The starting design was an antibody Fv, made of heavy chain (HC) and light chain (LC) variable domains, set against a sheet of strands and the adjoining loops of its target. That target was an Arm DNA-binding domain-containing protein from Tannerellaceae, possibly just one domain of it. All structures and binding effects described here were computed, and none was measured.

Target sequence: MKSTFSVIFYLKRQVVKKDGTVSVMGRITVDGSQTQFSCKLTVDPKLWDTKGGRVTGKSTAALEANRLLVDAHTHQQALSGNHGA

Starting design: VH: EVQLQESGPSLVKPSQTLSLTCSVTGDDLGGVGISWIRKFPGNKLEYMGYIDIDNDIYYHPSLKSRISITRDTSKNQHYLQLSSVTTEDTATYYCANDGLDYWGEGTLVTVSA VL: DIVLTQSPATLSVTPGDSVSLSCRASQSVLSFLHWYQQKSHESPRLLIKYADELESGIPSRFSGSGSGTDFTLSINSVETEDFGMYFCQQSRQRSLTFGGGTKLEIK

Predicted complex (target, then binder):
Amino acid sequence: MKSTFSVIFYLKRQVVKKDGTVSVMGRITVDGSQTQFSCKLTVDPKLWDTKGGRVTGKSTAALEANRLLVDAHTHQQALSGNHGA
Amino acid sequence: EVQLQESGPSLVKPSQTLSLTCSVTGDDLGGVGISWIRKFPGNKLEYMGYIDIDNDIYYHPSLKSRISITRDTSKNQHYLQLSSVTTEDTATYYCANDGLDYWGEGTLVTVSA
Amino acid sequence: DIVLTQSPATLSVTPGDSVSLSCRASQSVLSFLHWYQQKSHESPRLLIKYADELESGIPSRFSGSGSGTDFTLSINSVETEDFGMYFCQQSRQRSLTFGGGTKLEIK
């Protein structure tokens, strides 16, 4: 039987910081069990692509944020085992 | 394509506890929490509170002594309890996701003797 | 709580008219102001998020503007399906609040 693994990124929209940004969170699902972690990243929610789980635009800040999200995904996948197994 | 559906009794007697369930379906829940909102006769909307996936809970201060919001992740269900109801609690009750972009159909609860 | 005051309370128009609905906040909500439509016996439908961002699937005749305390929802050339209630809602604080609504009705 094949193990399942996924990571999605989402915003904690209920807690808006003073500068108008919100925290980016990750949700790991392994065989139906879920856990959450902080990506230690805040974003302008207006710039968030919810379906894509990423920051929109081509600014230096957007590119850096999206690189960190890719790194976080890769790190979590490695911790869960080879290729989502 | 998150879908939300409220369920529970449509008639509750004063002083009883109103209990509602929000059932969540879809491939991706889309959000991290569920909010409860009610609409009174006369079109006034009131935000009641939320529970998120971290179990961070918020209750509106006007309801804090009477409200409980909980969830059962194994069933994809969220629960609202409101104790000591009066006729002023008569409203249509909705559940919605954290961005309030997906709403249930709403369920009318009438509090009457 | 942040109070949202909507005006007018009722707006009577003929299909084809263009209209603007106002929402004023008691303190700055930055751009954390959203607009909903609610027709009789339906759930609220999100139209505009973050003051000016059109929600997917909403007709382009709807638009939003403003920041801080003063916000406007505009409907260019009202259609018969647009009649109903319109609410603004702020998410600057977790004590989310809604405006009292504007009823858009046929003249």
């Amino acid at each position: 039987m094949k193990s399942t693994f996924s990571v999605i990124f989402y915003l904690k929209r209920q807690v808006v910081k003073k500068d108008g940004t919100v925290s980016v969170m990750g949700r790991i699902t392994v065989d139906g069990s879920q856990t959450q972690f902080s990506c230690k990243l805040t974003v302008d929610p207006k710039l968030w692509d919810t379906k894509g789980g990423r920051v929109t635009g081509k600014s230096t800040a957007a590119l850096e944020a999206n690189r960190l999200l890719v790194d976080a995904h890769t790190h979590q996948q490695a911790l869960s085992g080879n290729h989502g197994a | 394509e998150v879908q939300l559906q409220e369920s529970g009794p449509s008639l509750v007697k004063p002083s009883q506890t109103l209990s509602l369930t929000c059932s969540v379906t879809g491939d991706d829940l889309g959000g991290v929490g569920i909010s409860w909102i009610r609409k009174f006769p006369g079109n006034k909307l009131e935000y009641m509170g939320y529970i998120d996936i971290d179990n961070d809970i918020y209750y509106h201060p006007s309801l804090k002594s009477r409200i409980s919001i909980t969830r059962d992740t194994s069933k994809n269900q969220h629960y609202l309890q409101l104790s000591s109801v009066t006729t002023e609690d008569t409203a249509t009750y909705y559940c919605a996701n954290d961005g309030l972009d997906y709403w249930g159909e709403g369920t009318l609860v009438t509090v009457s003797a | 709580d942040i109070v949202l005051t909507q005006s007018p309370a009722t707006l009577s128009v003929t299909p084809g008219d263009s209209v603007s609905l106002s929402c004023r906040a008691s303190q700055s909500v930055l751009s954390f102001l959203h607009w909903y439509q609610q027709k009789s016996h339906e759930s609220p439908r999100l139209l505009i998020k973050y003051a000016d961002e059109l929600e997917s699937g909403i007709p382009s005749r709807f638009s939003g503007s403003g920041s801080g305390t003063d916000f406007t929802l505009s409907i260019n050339s009202v259609e018969t399906e647009d009649f109903g209630m319109y609410f603004c809602q702020q998410s600057r604080q977790r004590s989310l609040t809604f405006g009292g609504g504007t009823k858009l009705e046929i003249k």

Residues are numbered sequentially along each chain, not by an antibody scheme. In CDR-H2, HC D52, D54 and D56 formed salt bridges with target K12, HC I53 lay against the strands, and HC Y50 rested on target Q14. The backbone of HC G31 hydrogen-bonded to target R27. On the light chain side, LC F32, Y50 and R92 met the loops around target R13, K18 and P45, while LC D52 paired with target K46. This design was the first running best.

Round 1 combined two swaps, HC I53L and LC F32P. The isoleucine, in CDR-H2, had packed against target Y10, R27 and Q36, and the phenylalanine, in CDR-L1, against target V16, G20 and P45. Computed binding went down sharply, and the variant could not be placed reliably on the target. Proline removes a broad aromatic face and constrains the backbone, which made it a plausible cause, but this round alone could not separate the swaps.

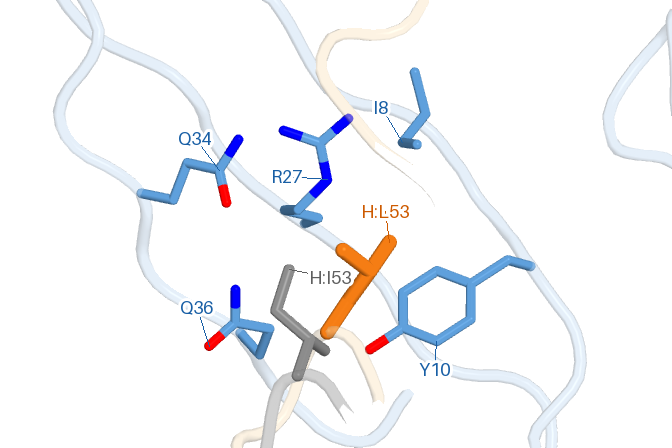
HC I53L near target Y10, R27 and Q36, with the old side chain gray, the new one orange and target residues blue, as in all the close-ups. Each close-up shows one of several predicted models, with close polar atoms joined by dashes; the text follows the consensus of the predictions, so the two can differ.

Round 2 paired LC Y50M with LC R92W. In CDR-L2, the tyrosine had hydrogen-bonded to target R13, packed against P45 and K46, and made a backbone hydrogen bond with K46. The arginine, in CDR-L3, had hydrogen-bonded to the backbone of target K18. Predicted affinity was lower, and no dependable binding arrangement emerged. Losing the flat ring, trading a flexible cation for a bulky indole, or both could have been responsible.

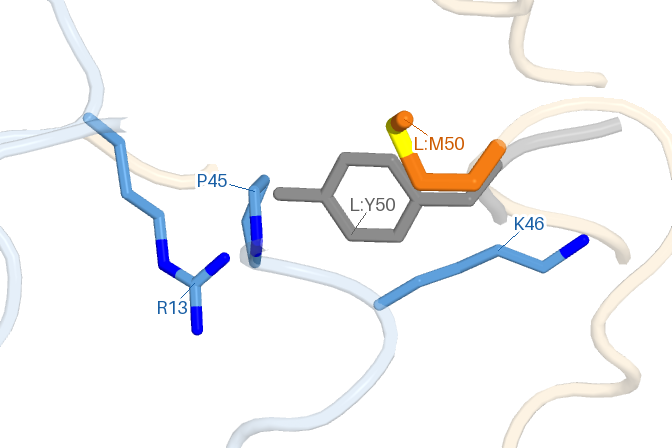
LC Y50M laid onto the earlier design's pose, with target R13, P45 and K46.

Round 3 tried HC D56R, at one of the CDR-H2 aspartates paired with target K12. The swap was expected to reduce affinity, and the variant's position was uncertain. Reversing the charge probably turned an attraction to the lysine into a repulsion.

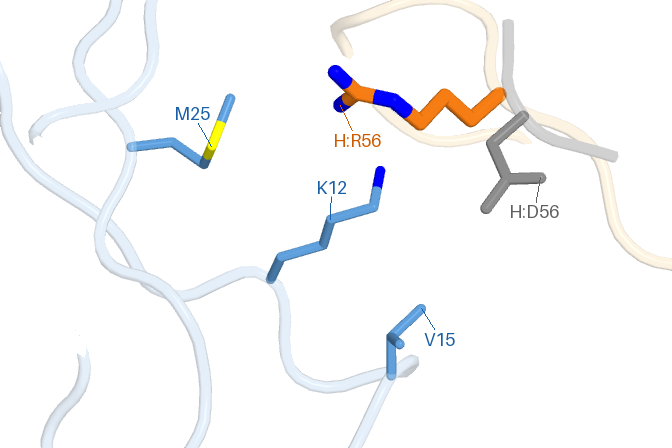
HC D56R laid onto the earlier design's pose, with target K12, V15 and M25.

In round 4, HC D28S changed a CDR-H1 residue that had no lasting contact with the target. Computed binding went down, leaving no trustworthy model of the complex. The contacts did not explain this, although the aspartate may have supported the loop's shape or offered distant attraction to a positively charged surface.

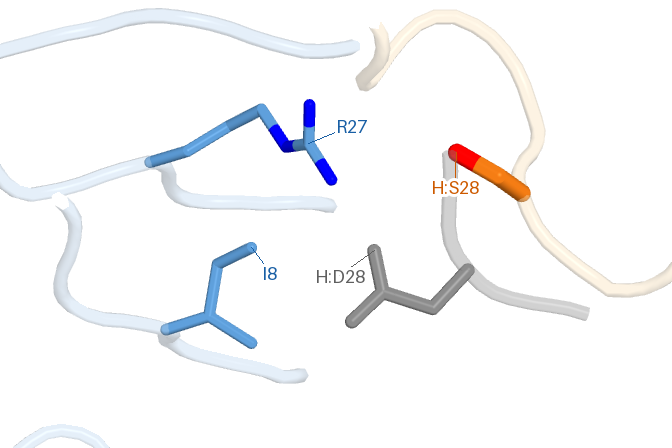
HC D28S laid onto the earlier design's pose, with target I8 and R27.

Round 5 made the single swap LC R92S, replacing the arginine that bonded to the backbone of target K18. Predicted affinity was lower, again without a well-defined placement. Serine can donate a hydrogen bond, but it was probably too short to reach that loop.

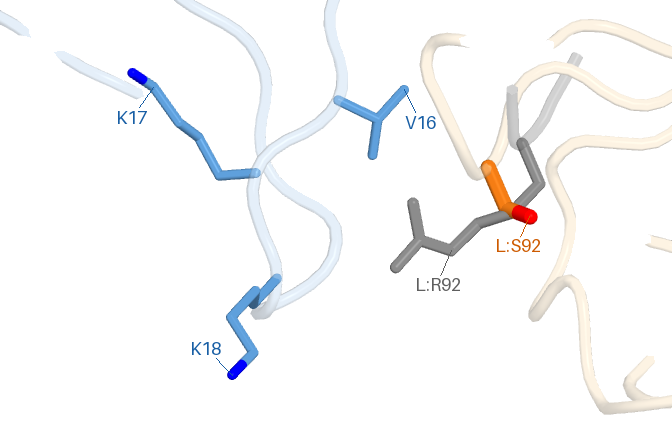
LC R92S beside target V16, K17 and K18.

Round 6 brought together LC Y50E and LC R92N. The tyrosine had engaged target R13, P45 and K46, and the arginine the K18 backbone. Computed binding fell steeply, and how the variant would sit was unclear. Glutamate might seem a natural partner for the nearby basic residues, but it lacks a ring for packing, and asparagine lacks arginine's reach. Either loss may have contributed.

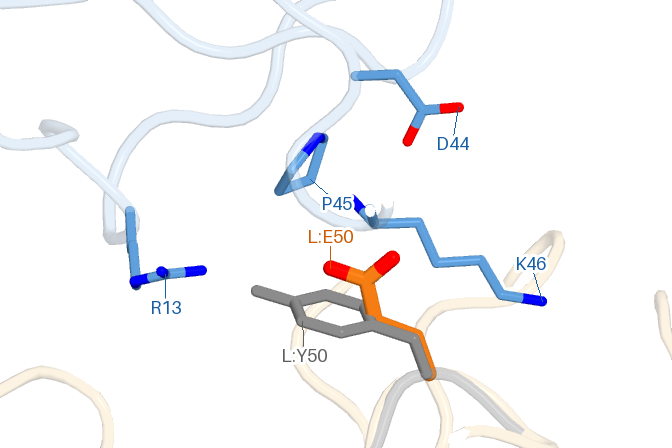
LC Y50E laid onto the earlier design's pose, with target R13, D44, P45 and K46.

Round 7 tested HC I53L alone, where isoleucine had lain against target Y10, R27 and Q36. Predicted affinity was higher, and this variant became the running best. Leucine kept the packing on Y10 and R27 and made a backbone hydrogen bond with Q36, while HC L29 came to rest on target I8. Moving the side chain's branch one carbon outward may have let the loop settle better against the strands. The result also pointed to LC F32P as the likely liability in round 1.

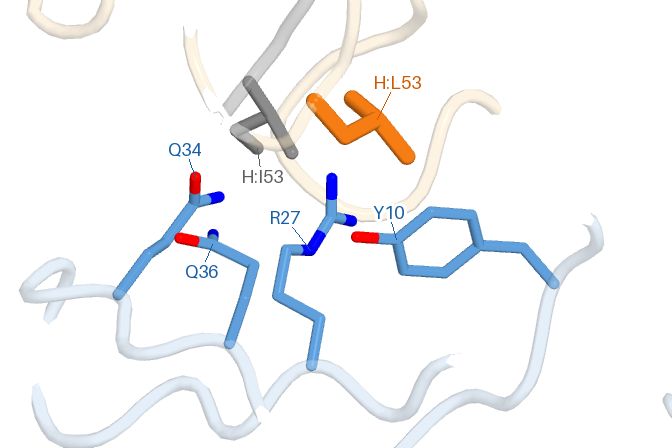
HC I53L among target Y10, R27, Q34 and Q36.

Round 8 applied LC R92N to the new running best, in which the arginine only brushed target V16, K17 and K18. Computed binding went down. Asparagine merely grazed V16, and a backbone hydrogen bond between HC L29 and target R27 disappeared. As with serine, the shorter, neutral side chain seemed a poor substitute, even though the arginine's contacts had looked faint.

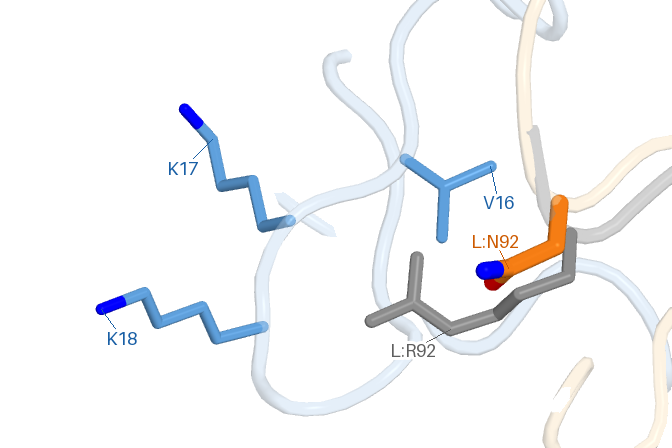
LC R92N beside target V16, K17 and K18.

In round 9, LC Y50F removed the hydroxyl from the tyrosine that hydrogen-bonded to target R13 and packed against P45 and K46. Predicted affinity was essentially unchanged, so the running best stood. Phenylalanine lost the bond to R13 but kept the packing, and LC R92 gained a hydrogen bond to the target V16 backbone. The ring appeared to matter more than the hydroxyl, though the new bond may have offset a small loss.

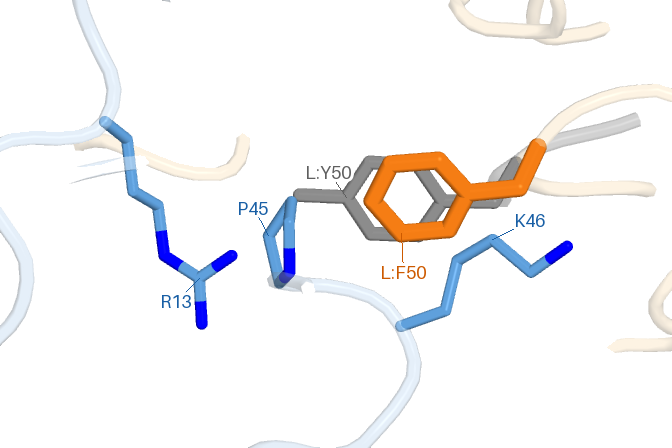
LC Y50F with target R13, P45 and K46.

Round 10 introduced LC F32H, at the ring that lay against target V16, G20 and P45. The swap was expected to enhance affinity and was carried forward. Histidine preserved that packing and added a hydrogen bond to the G20 backbone, while LC R92 now packed against target V16. A flat ring with polar nitrogens probably suited a spot that combined nonpolar side chains with exposed backbone.

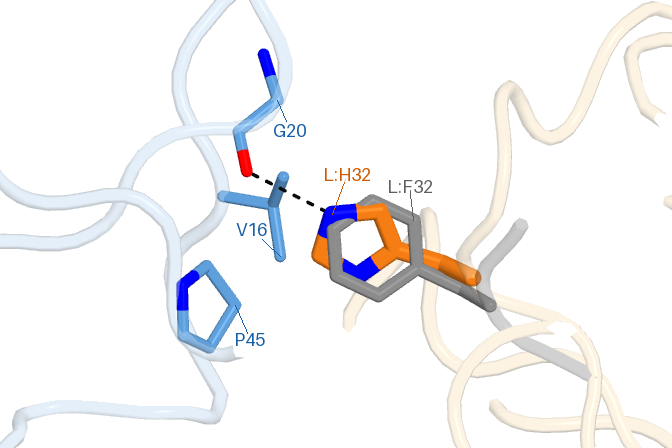
LC F32H with target V16, G20 and P45.

Round 11 tried LC L30M in CDR-L1, where leucine had only skimmed target K18, D19 and G20. Computed binding held about level, and the swap was not kept. Methionine packed against D19, and LC E53 against target K46. These added contacts may have been too peripheral to count for much.

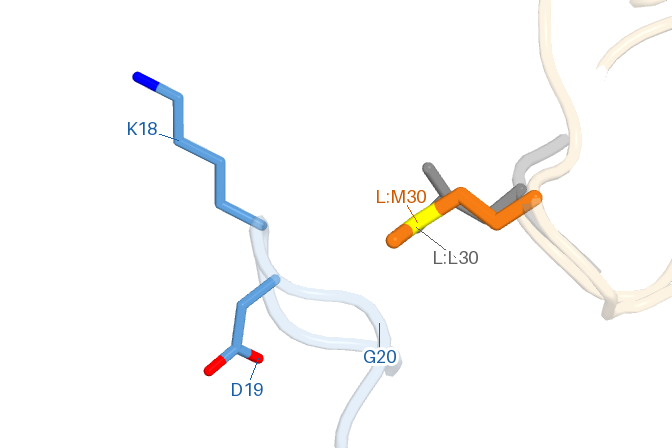
LC L30M near target K18, D19 and G20.

Round 12 made the swap HC G30D in CDR-H1. The glycine's backbone had been hydrogen-bonded to target R27 and Q34. Predicted affinity hardly moved, and the running best stayed in place. Aspartate lost those bonds and just grazed target I8, while LC E53 again packed against target K46. The glycine's bonds were evidently dispensable, or their loss was compensated elsewhere.

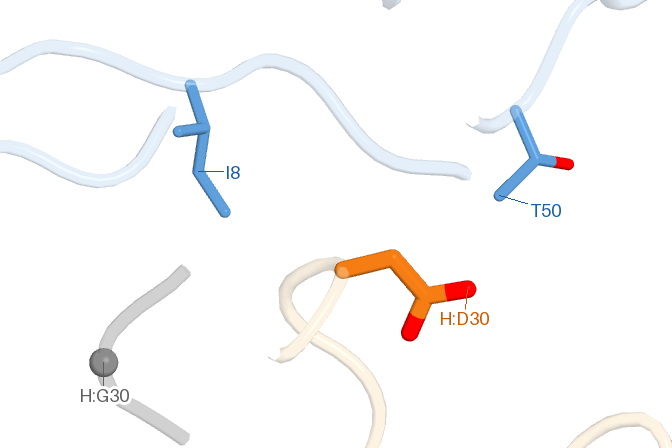
HC G30D with target I8 and T50, the old binder laid onto the new pose.

In round 13, HC L53W replaced the leucine packed against target Y10. Predicted affinity was far lower, and no credible docking arrangement remained. A site that accepted isoleucine and favored leucine probably had too little room for tryptophan's rigid double ring.

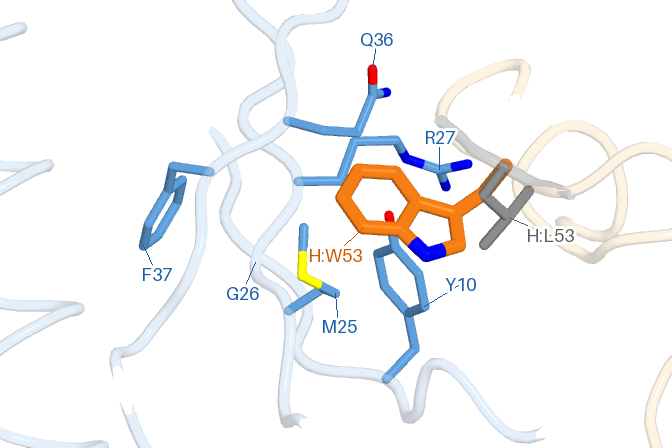
HC L53W laid onto the earlier design's pose, with target Y10, M25, R27 and Q36 among the residues drawn.

Round 14 combined HC D54E with LC E53L. The aspartate had formed a salt bridge with target K12 and packed against Q36, while the glutamate, in CDR-L2, had made only glancing contact with target K46. Computed binding went up, and both swaps entered the running best. HC E54 kept the aspartate's contacts, hydrogen-bonded to target Y10, and packed against Y10 and M25. LC L53 packed against target K46. The extra methylene in the heavy chain probably extended the acid's reach, and leucine may have suited the hydrocarbon stem of the lysine. Neither swap was tested alone, so the credit could not be divided.

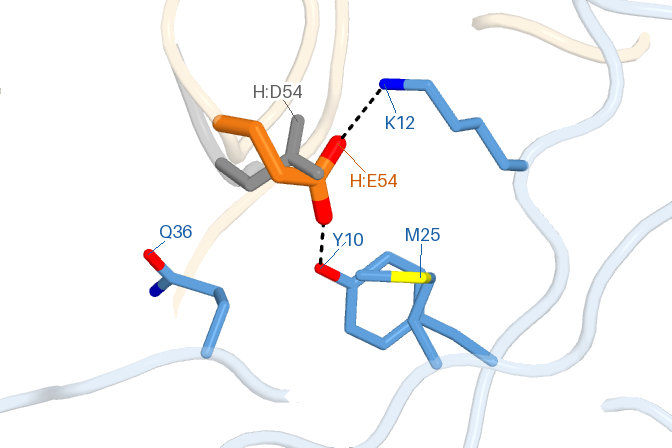
HC D54E among target Y10, K12, M25 and Q36.

Round 15 tried HC L29M, at a CDR-H1 residue whose backbone hydrogen-bonded to target R27. Predicted affinity was about the same, and leucine was retained. Methionine kept the bond and added packing against target I8. A backbone bond needs no particular side chain, which may explain the tolerance.

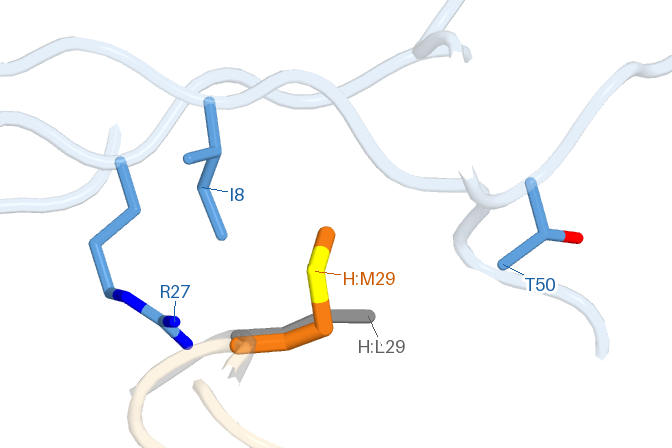
HC L29M with target I8, R27 and T50.

Round 16 made the swap LC Y50T, where tyrosine still bonded to target R13 and lay against P45 and K46. This was expected to reduce affinity greatly. Threonine packed only against K46. Elsewhere, HC D98 in CDR-H3 lost a backbone hydrogen bond with target Q14, and HC G31 gained one with target R27. Since phenylalanine had given up the R13 bond at no clear cost, the missing ring and its packing on P45 were the likelier cause.

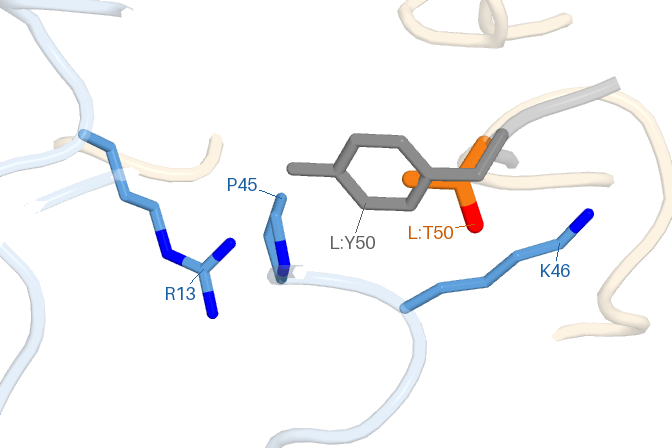
LC Y50T with target R13, P45 and K46.

Round 17 tested HC G30Y, at the glycine whose backbone bonded to target R27 and Q34. Computed binding stayed roughly where it was, and the swap was set aside. Tyrosine made no persistent contact with the target. Together with the aspartate result, this suggested a permissive position where a side chain could point away from the interface.

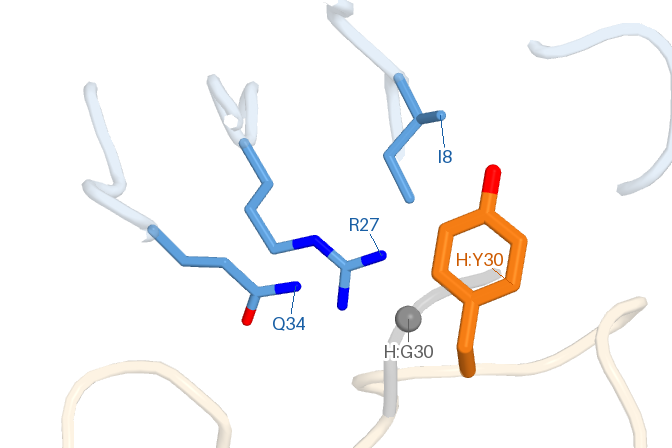
HC G30Y near target I8, R27 and Q34.

The overall best was the design from round 14, carrying HC I53L, HC D54E, LC F32H and LC E53L. Its predicted affinity was far higher than that of the starting design, and its interface was modelled with confidence.

Final design: VH: EVQLQESGPSLVKPSQTLSLTCSVTGDDLGGVGISWIRKFPGNKLEYMGYIDLENDIYYHPSLKSRISITRDTSKNQHYLQLSSVTTEDTATYYCANDGLDYWGEGTLVTVSA VL: DIVLTQSPATLSVTPGDSVSLSCRASQSVLSHLHWYQQKSHESPRLLIKYADLLESGIPSRFSGSGSGTDFTLSINSVETEDFGMYFCQQSRQRSLTFGGGTKLEIK

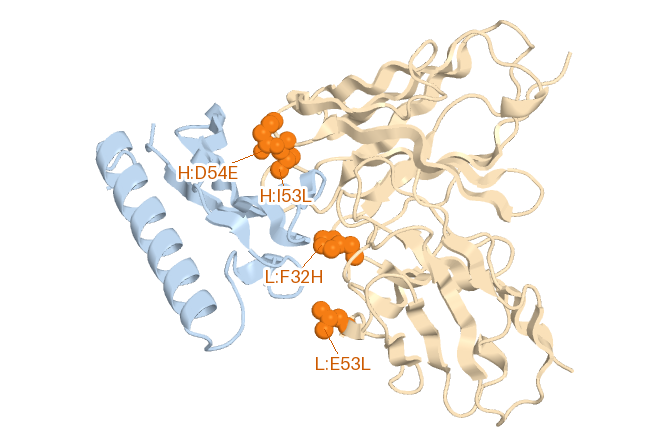
The whole final complex, with the target pale blue, the binder pale orange and the side chains that differ from the start as orange spheres.

On the heavy chain side, the predictions favored acids at HC 52, 54 and 56 around target K12, although HC D52 was never varied. Next to them, they favored a medium-sized aliphatic residue at HC 53 against target Y10 and R27, with leucine the best of those tried. Glutamate at HC 54 and leucine at LC 53 were favored as a pair. HC 29, HC 30 and LC 30 tolerated the swaps tried without a predicted gain.

On the light chain side, the predictions favored rings around target P45: tyrosine or phenylalanine at LC 50, and histidine at LC 32, where it could also bond to the target G20 backbone. They also favored keeping the long arginine at LC 92 for the target K17 and K18 backbone, while LC D52 remained an untested partner for target K46. The choices to avoid, by these predictions, were a positive charge at HC 56, a bulky ring at HC 53, loss of the ring at LC 50, short side chains at LC 92, serine in place of HC D28, and probably proline at LC 32.